Student: The target is 5-formyltetrahydrofolate cyclo-ligase from Bacteroidales: MLKSEIRSEIRLRKRQFTPERLRELSLRIMQRLTEHPRIAAAKTVLMYYSLPDEPDTHDTIDRLASMGKRILLPVVTGEETMILREYYGEKDLQKGSLSIMEPTGEPFTAYEEIDVAVIPGMAFDTNGNRLGRGRGYYDRFLRPLPYIYKIGVCFDFQKLSCIPTDENDVRMQEIL

The starting design is a 68-residue minibinder: MSEEDEDLVEDLKDVLRYDPEAFEQLYRRYGGISEEAIERVYREVEADEGYSEEAKEVVERFRKAAKQ

Where do they meet?

Tutor: Acidic residues on the binder's first helix face the target's Arg7, Arg11, Arg15 and Arg133. Its second helix lies against target loops bearing Leu51, Pro52, Ile100 and Arg135. All structures and changes in binding here are predictions, not measurements.

Student: The first mutant has D7E and Q25H. Binder Asp7, in helix 1, forms salt bridges with target Arg7 and Arg11. Gln25, in helix 2, hydrogen-bonds to the target's Tyr49 backbone and rests against Leu51. Would these mutations make the binder better?

Tutor: Probably not; it looks worse. Glu7 keeps both salt bridges but loses its other contacts with Arg11, while His25 only grazes the target around Ile100. Losing the glutamine's hydrogen bond may matter, though either mutation could be responsible.

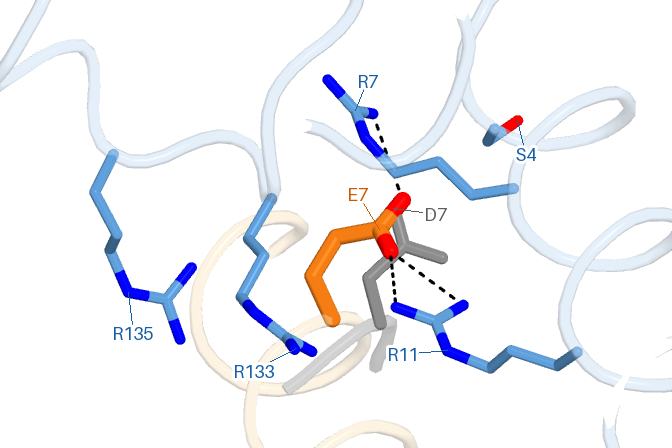
D7E, with the old side chain gray, the new one orange, and target residues including Arg7 and Arg11 blue. Here and below, any dashes link polar atoms that lie close in one sampled model; the text follows the consensus of the predictions, so the two can differ.

Student: Next come A22V and R28K in helix 2. Ala22 touches target Pro52; Arg28 lies against target Ile100 and pairs with Glu102. Is this mutant predicted to bind more strongly?

Tutor: No, it is predicted to bind far more weakly. Val22 still meets Pro52, but Lys28 hardly reaches the target, and binder Gln25 leaves target Tyr49 and Leu51 for Met101. The bulkier valine may shift the helix, but its effect can't be separated from the lysine's.

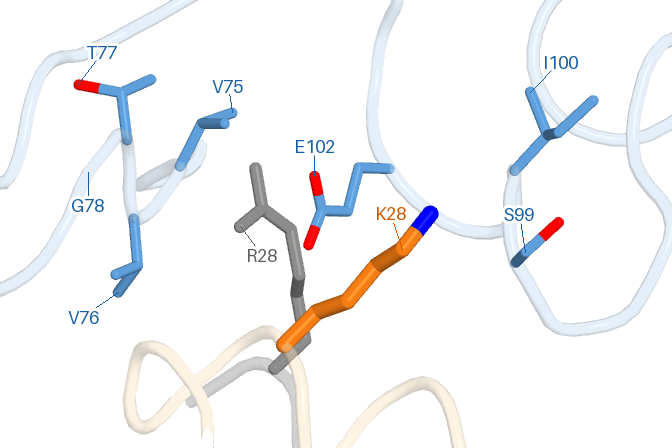
R28K with target residues including Val76, Ile100 and Glu102.

Student: Binder Asp11 bridges target Arg11 and Arg133, and Gln25 holds the target's Tyr49 backbone. True or false: D11E with Q25S would boost affinity.

Tutor: False; predicted affinity drops sharply. The mutant can't be placed on the target reliably, so its contacts are unknown. A longer acid might fit poorly between the arginines, and serine might be too short to reach Tyr49.

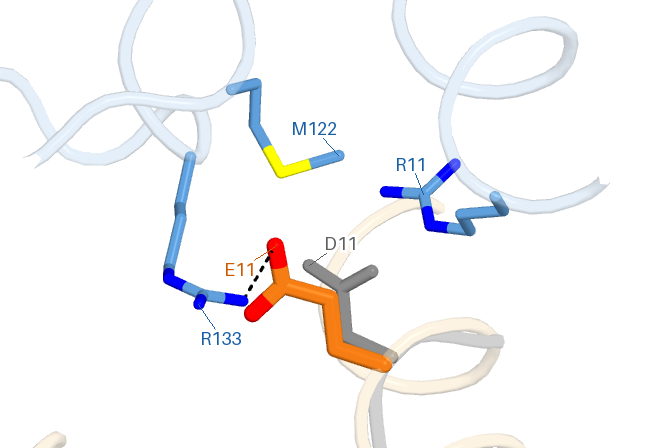
D11E with target Arg11, Met122 and Arg133.

Student: Q25L alone replaces that glutamine beside target Tyr49 and Leu51. Does it give better affinity than the running best has?

Tutor: No, poorer predicted affinity. Leu25 finds no lasting partner, and binder Gly32 loses its backbone hydrogen bond to target Arg135. Leucine's side chain can't hydrogen-bond, which suggests that the glutamine's amide matters here.

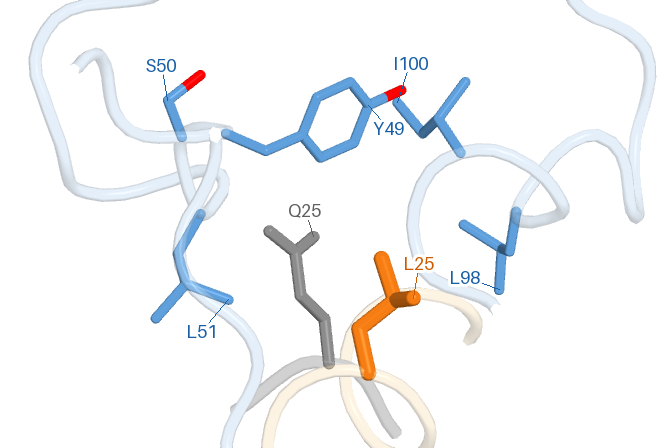
Q25L with target residues including Tyr49, Ser50 and Leu51.

Student: Binder Arg17, in helix 1, has no consistent contact with the target. Would R17Y make the binder better?

Tutor: Probably not; it looks worse. Tyr17 leans on target Arg15, but binder Glu10 loses its salt bridge to that arginine, amid other shifts. The ring may gain its contact at the expense of a more useful charge pair.

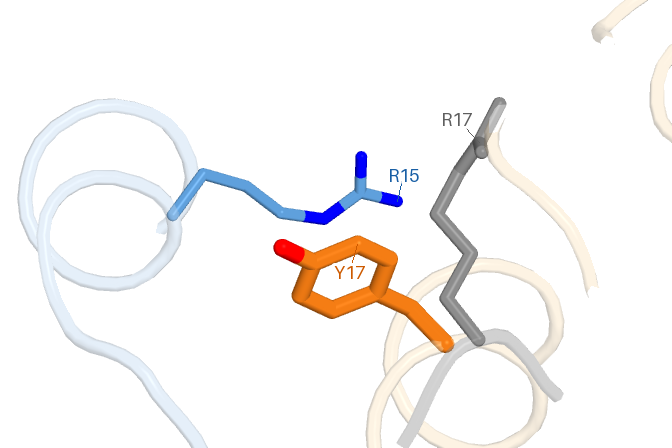
R17Y with target Arg15.

Student: Binder Leu8, also in helix 1, just brushes target Arg133 and Arg135. Is the L8F mutant predicted to bind more strongly?

Tutor: No, it appears comparable, so the starting design remains the running best. Phe8 settles against Arg135, while binder Asp7 loses its packing with target Arg7. The two changes may cancel.

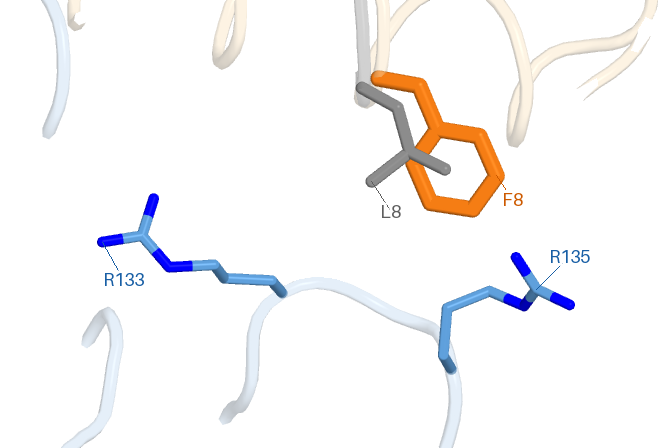
L8F with target Arg133 and Arg135.

Student: Back to binder Arg28, which meets target Ile100 and Glu102. True or false: R28F would boost affinity.

Tutor: False; predicted affinity stays about level. Phe28 still lies against Ile100, though the salt bridge goes, as does binder Gly32's bond to target Arg135. The pairing with Glu102 seems dispensable, at least when a nonpolar contact remains.

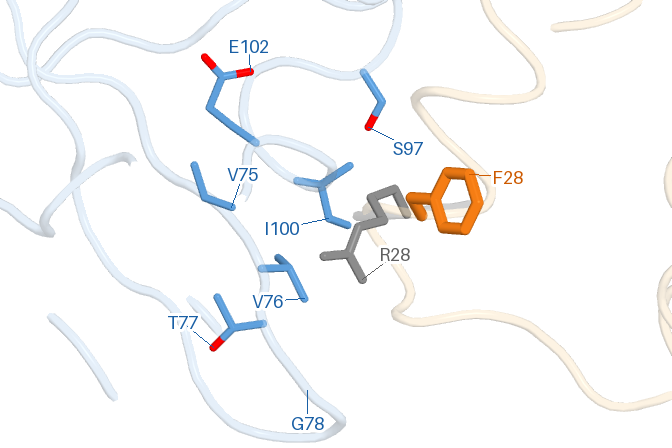
R28F with target residues including Ile100 and Glu102.

Student: L8M replaces the leucine that skims target Arg133 and Arg135. Does it give better affinity than the running best has?

Tutor: Yes, far better predicted affinity, and this becomes the running best. Met8 lies against Arg135, although binder Tyr18 loses a hydrogen bond to target Lys14 and binder Glu24 leaves target Ser99. Phenylalanine reaches Arg135 too, so contact alone doesn't explain the gain. Perhaps flexible, unbranched methionine fits along the arginine with less strain.

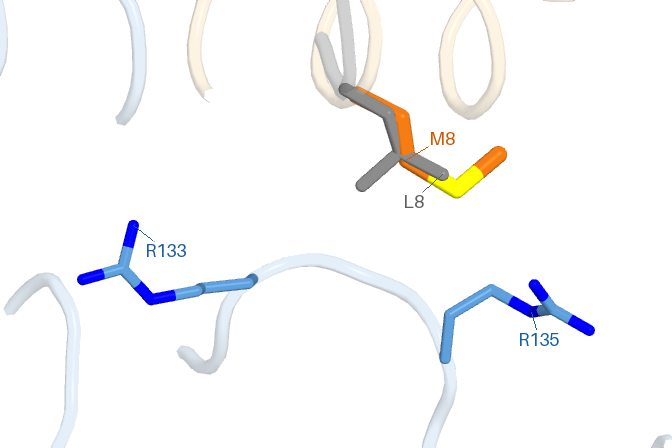
L8M with target Arg133 and Arg135.

Student: In that design, Met8 touches target Arg135, and Arg28 touches target Ile100. Would M8W with R28T make the binder better?

Tutor: Probably not; it looks far worse. Trp8 still meets Arg135, while Thr28 contacts target Leu98 instead of Ile100. Tryptophan may be too bulky, and beta-branched threonine tends to suit helices poorly, but neither can be singled out.

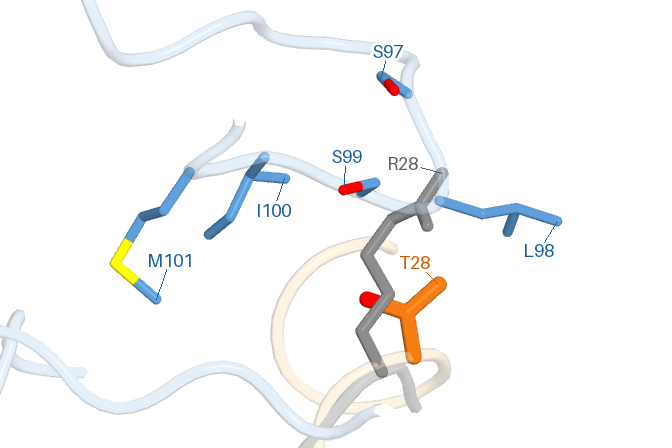
R28T with target residues including Leu98 and Ile100.

Student: Binder Tyr30, in helix 2, rests on target Arg133 and Arg135, and its backbone hydrogen-bonds to target Arg135 and Tyr137. Is the Y30Q mutant predicted to bind more strongly?

Tutor: No, it appears comparable. Gln30 keeps the arginine contacts but loses Tyr137. On the binder, Met8 slips off target Arg135 while Asp5 gains a salt bridge to it, possibly compensating. The aromatic ring seems inessential.

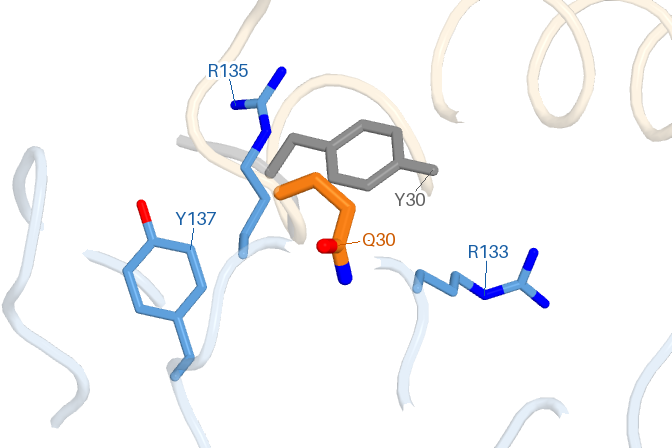
Y30Q with target Arg133, Arg135 and Tyr137.

Student: Its neighbor Arg29 bonds to the target's Tyr49 backbone, touches Leu51 and pairs with Glu54, but sits near the like-charged Arg133. True or false: R29F would boost affinity.

Tutor: False; predicted affinity goes down. Phe29 lies against target Arg133 and Tyr137 instead. Relieving the repulsion apparently doesn't repay the loss of the salt bridge and hydrogen bond.

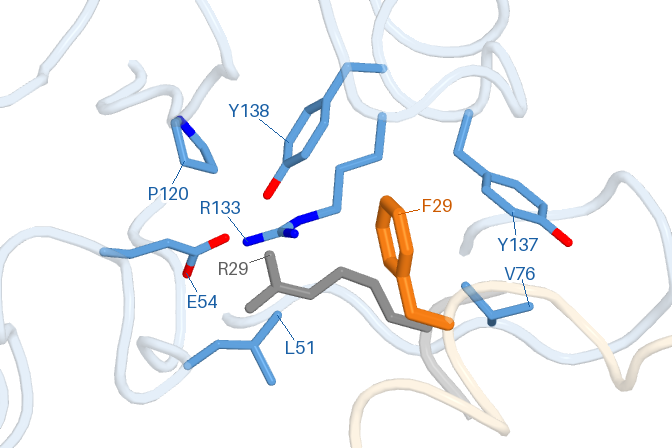
R29F with target residues including Leu51, Glu54, Arg133 and Tyr137.

Student: Binder Glu4, in helix 1, grazes target Gly134, and Tyr27, in helix 2, has no stable target contact. Does E4K with Y27E give better affinity than the running best has?

Tutor: No, poorer predicted affinity. Glu27 finds no partner either. Lys4 now touches target Arg135, and binder Met8 no longer does. A positive charge may be unwelcome beside that arginine, though losing Tyr27 could also unsettle the binder itself.

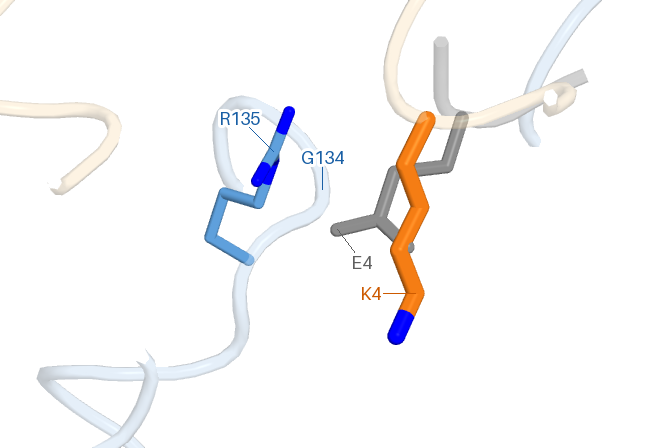
E4K with target Gly134 and Arg135.

Student: E4D changes that same glutamate near target Gly134, and G31S changes a binder loop glycine that lightly touches target Val76, Gly78 and Tyr137. Would the pair make the binder better?

Tutor: Probably not; it looks far worse. Asp4 still only grazes Gly134. Ser31 gains a backbone hydrogen bond to target Arg135, but binder Tyr30 loses its own to Arg135 and Tyr137. Glycine may permit a loop shape that serine disfavors, though Asp4 could contribute.

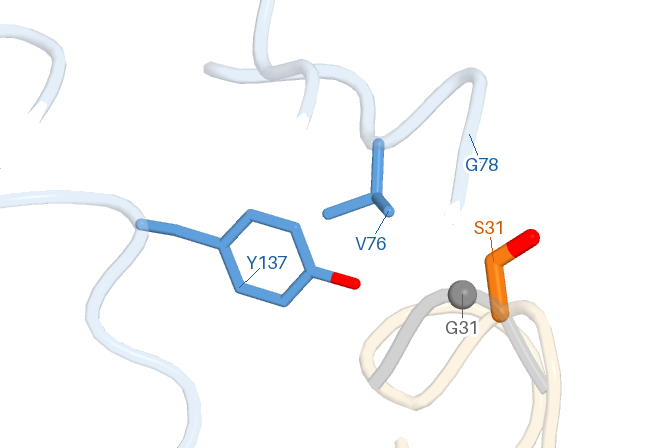
G31S with target Val76, Gly78 and Tyr137.

Student: Now D14L with R28A. Asp14, in helix 1, forms a salt bridge with target Arg15, and Arg28 touches target Ile100. Is this mutant predicted to bind more strongly?

Tutor: Yes, stronger binding is predicted, and both mutations join Met8 in the running best. Leu14 nestles among target Arg11, Lys14 and Arg15, while Ala28 keeps the Ile100 contact. Binder Tyr18 regains its bond to Lys14 and reaches target Leu22, and binder Glu21 pairs with target Lys95. Leucine plausibly suits the hydrocarbon stems of those basic residues, but neither mutation can take sole credit.

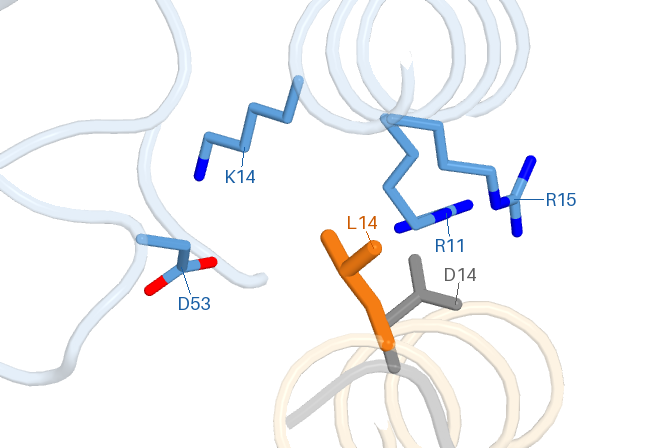
D14L with target Arg11, Lys14, Arg15 and Asp53.

Student: Binder Tyr30 still rests on target Arg133 and Arg135, with backbone bonds to Arg135 and Tyr137. True or false: Y30M would boost affinity.

Tutor: False; predicted affinity stays about level. Met30 keeps the backbone bonds without the packing, and binder Arg29 loses its bond to target Tyr49. The backbone may matter more than the side chain at position 30.

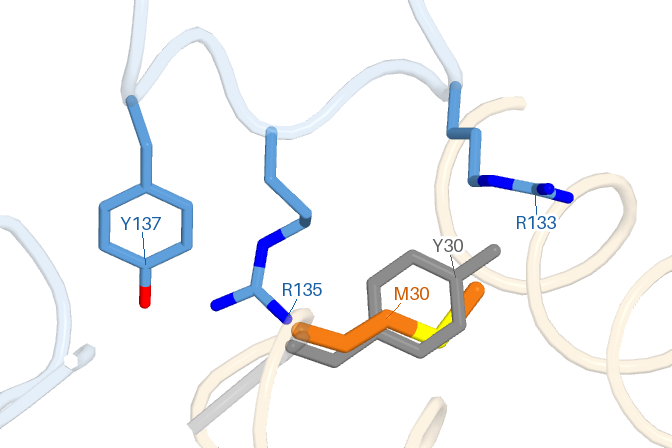
Y30M with target Arg133, Arg135 and Tyr137.

Student: Suppose Y30M replaces that tyrosine alongside G50E, at a binder loop glycine with no regular target contact. Does the pair give better affinity than the running best has?

Tutor: No, about equal predicted affinity, so neither is kept. Met30 holds the backbone bonds and here touches target Arg135, while binder Arg29 again loses its bond to target Tyr49. Glu50 doesn't engage the target, which probably explains why it adds little.

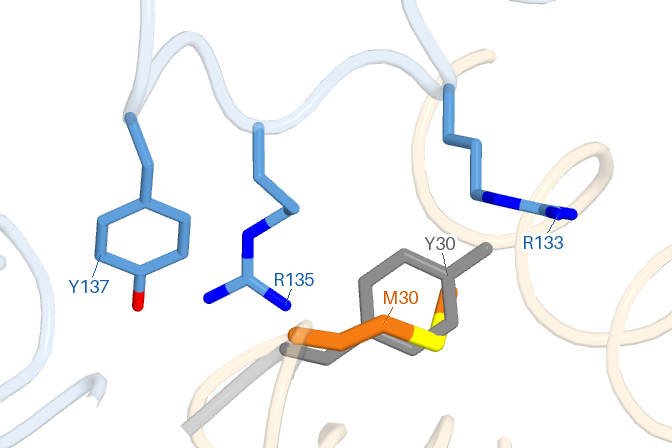
Y30M, from the mutant that also has G50E, with target Arg133, Arg135 and Tyr137.

Student: Which design comes out best overall?

Tutor: The one carrying L8M, D14L and R28A. It is predicted to bind far better than the start, and its interface is modelled with confidence.

Its sequence is: MSEEDEDMVEDLKLVLRYDPEAFEQLYARYGGISEEAIERVYREVEADEGYSEEAKEVVERFRKAAKQ

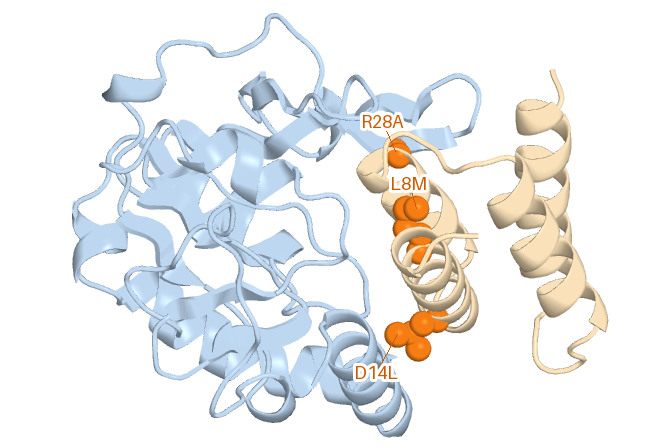
The whole final complex, with the target pale blue, the binder pale orange, and side chains that differ from the start as orange spheres.

Student: So what does this target want from a binder?

Tutor: The predictions favor a first helix that offers the target's basic residues both charge and nonpolar packing. Binder Asp7, Glu10 and Asp11 supply the salt bridges. Methionine at position 8, against target Arg135, gives the clearest gain, which phenylalanine doesn't match. Leucine at 14 is favored together with alanine at 28, where contact with target Ile100 seems not to need a charge. Binder Tyr18 also meets the target's Pro19, Leu22 and Pro52, though no mutant tests it.

On the second helix, they favor Gln25 and Arg29, polar side chains that bond to the target's Tyr49 backbone, with the arginine also pairing with Glu54. Binder position 30 accepts tyrosine, glutamine or methionine, all of which keep a backbone bond to target Arg135.

They disfavor leucine at binder position 25, phenylalanine at 29 and tyrosine at 17, each of which costs an existing polar contact. Less certainly, since the evidence comes from paired mutations, they argue against lengthening the binder's Asp7 or Asp11, enlarging Ala22, replacing Gly31, or placing lysine at 4 or tryptophan at 8.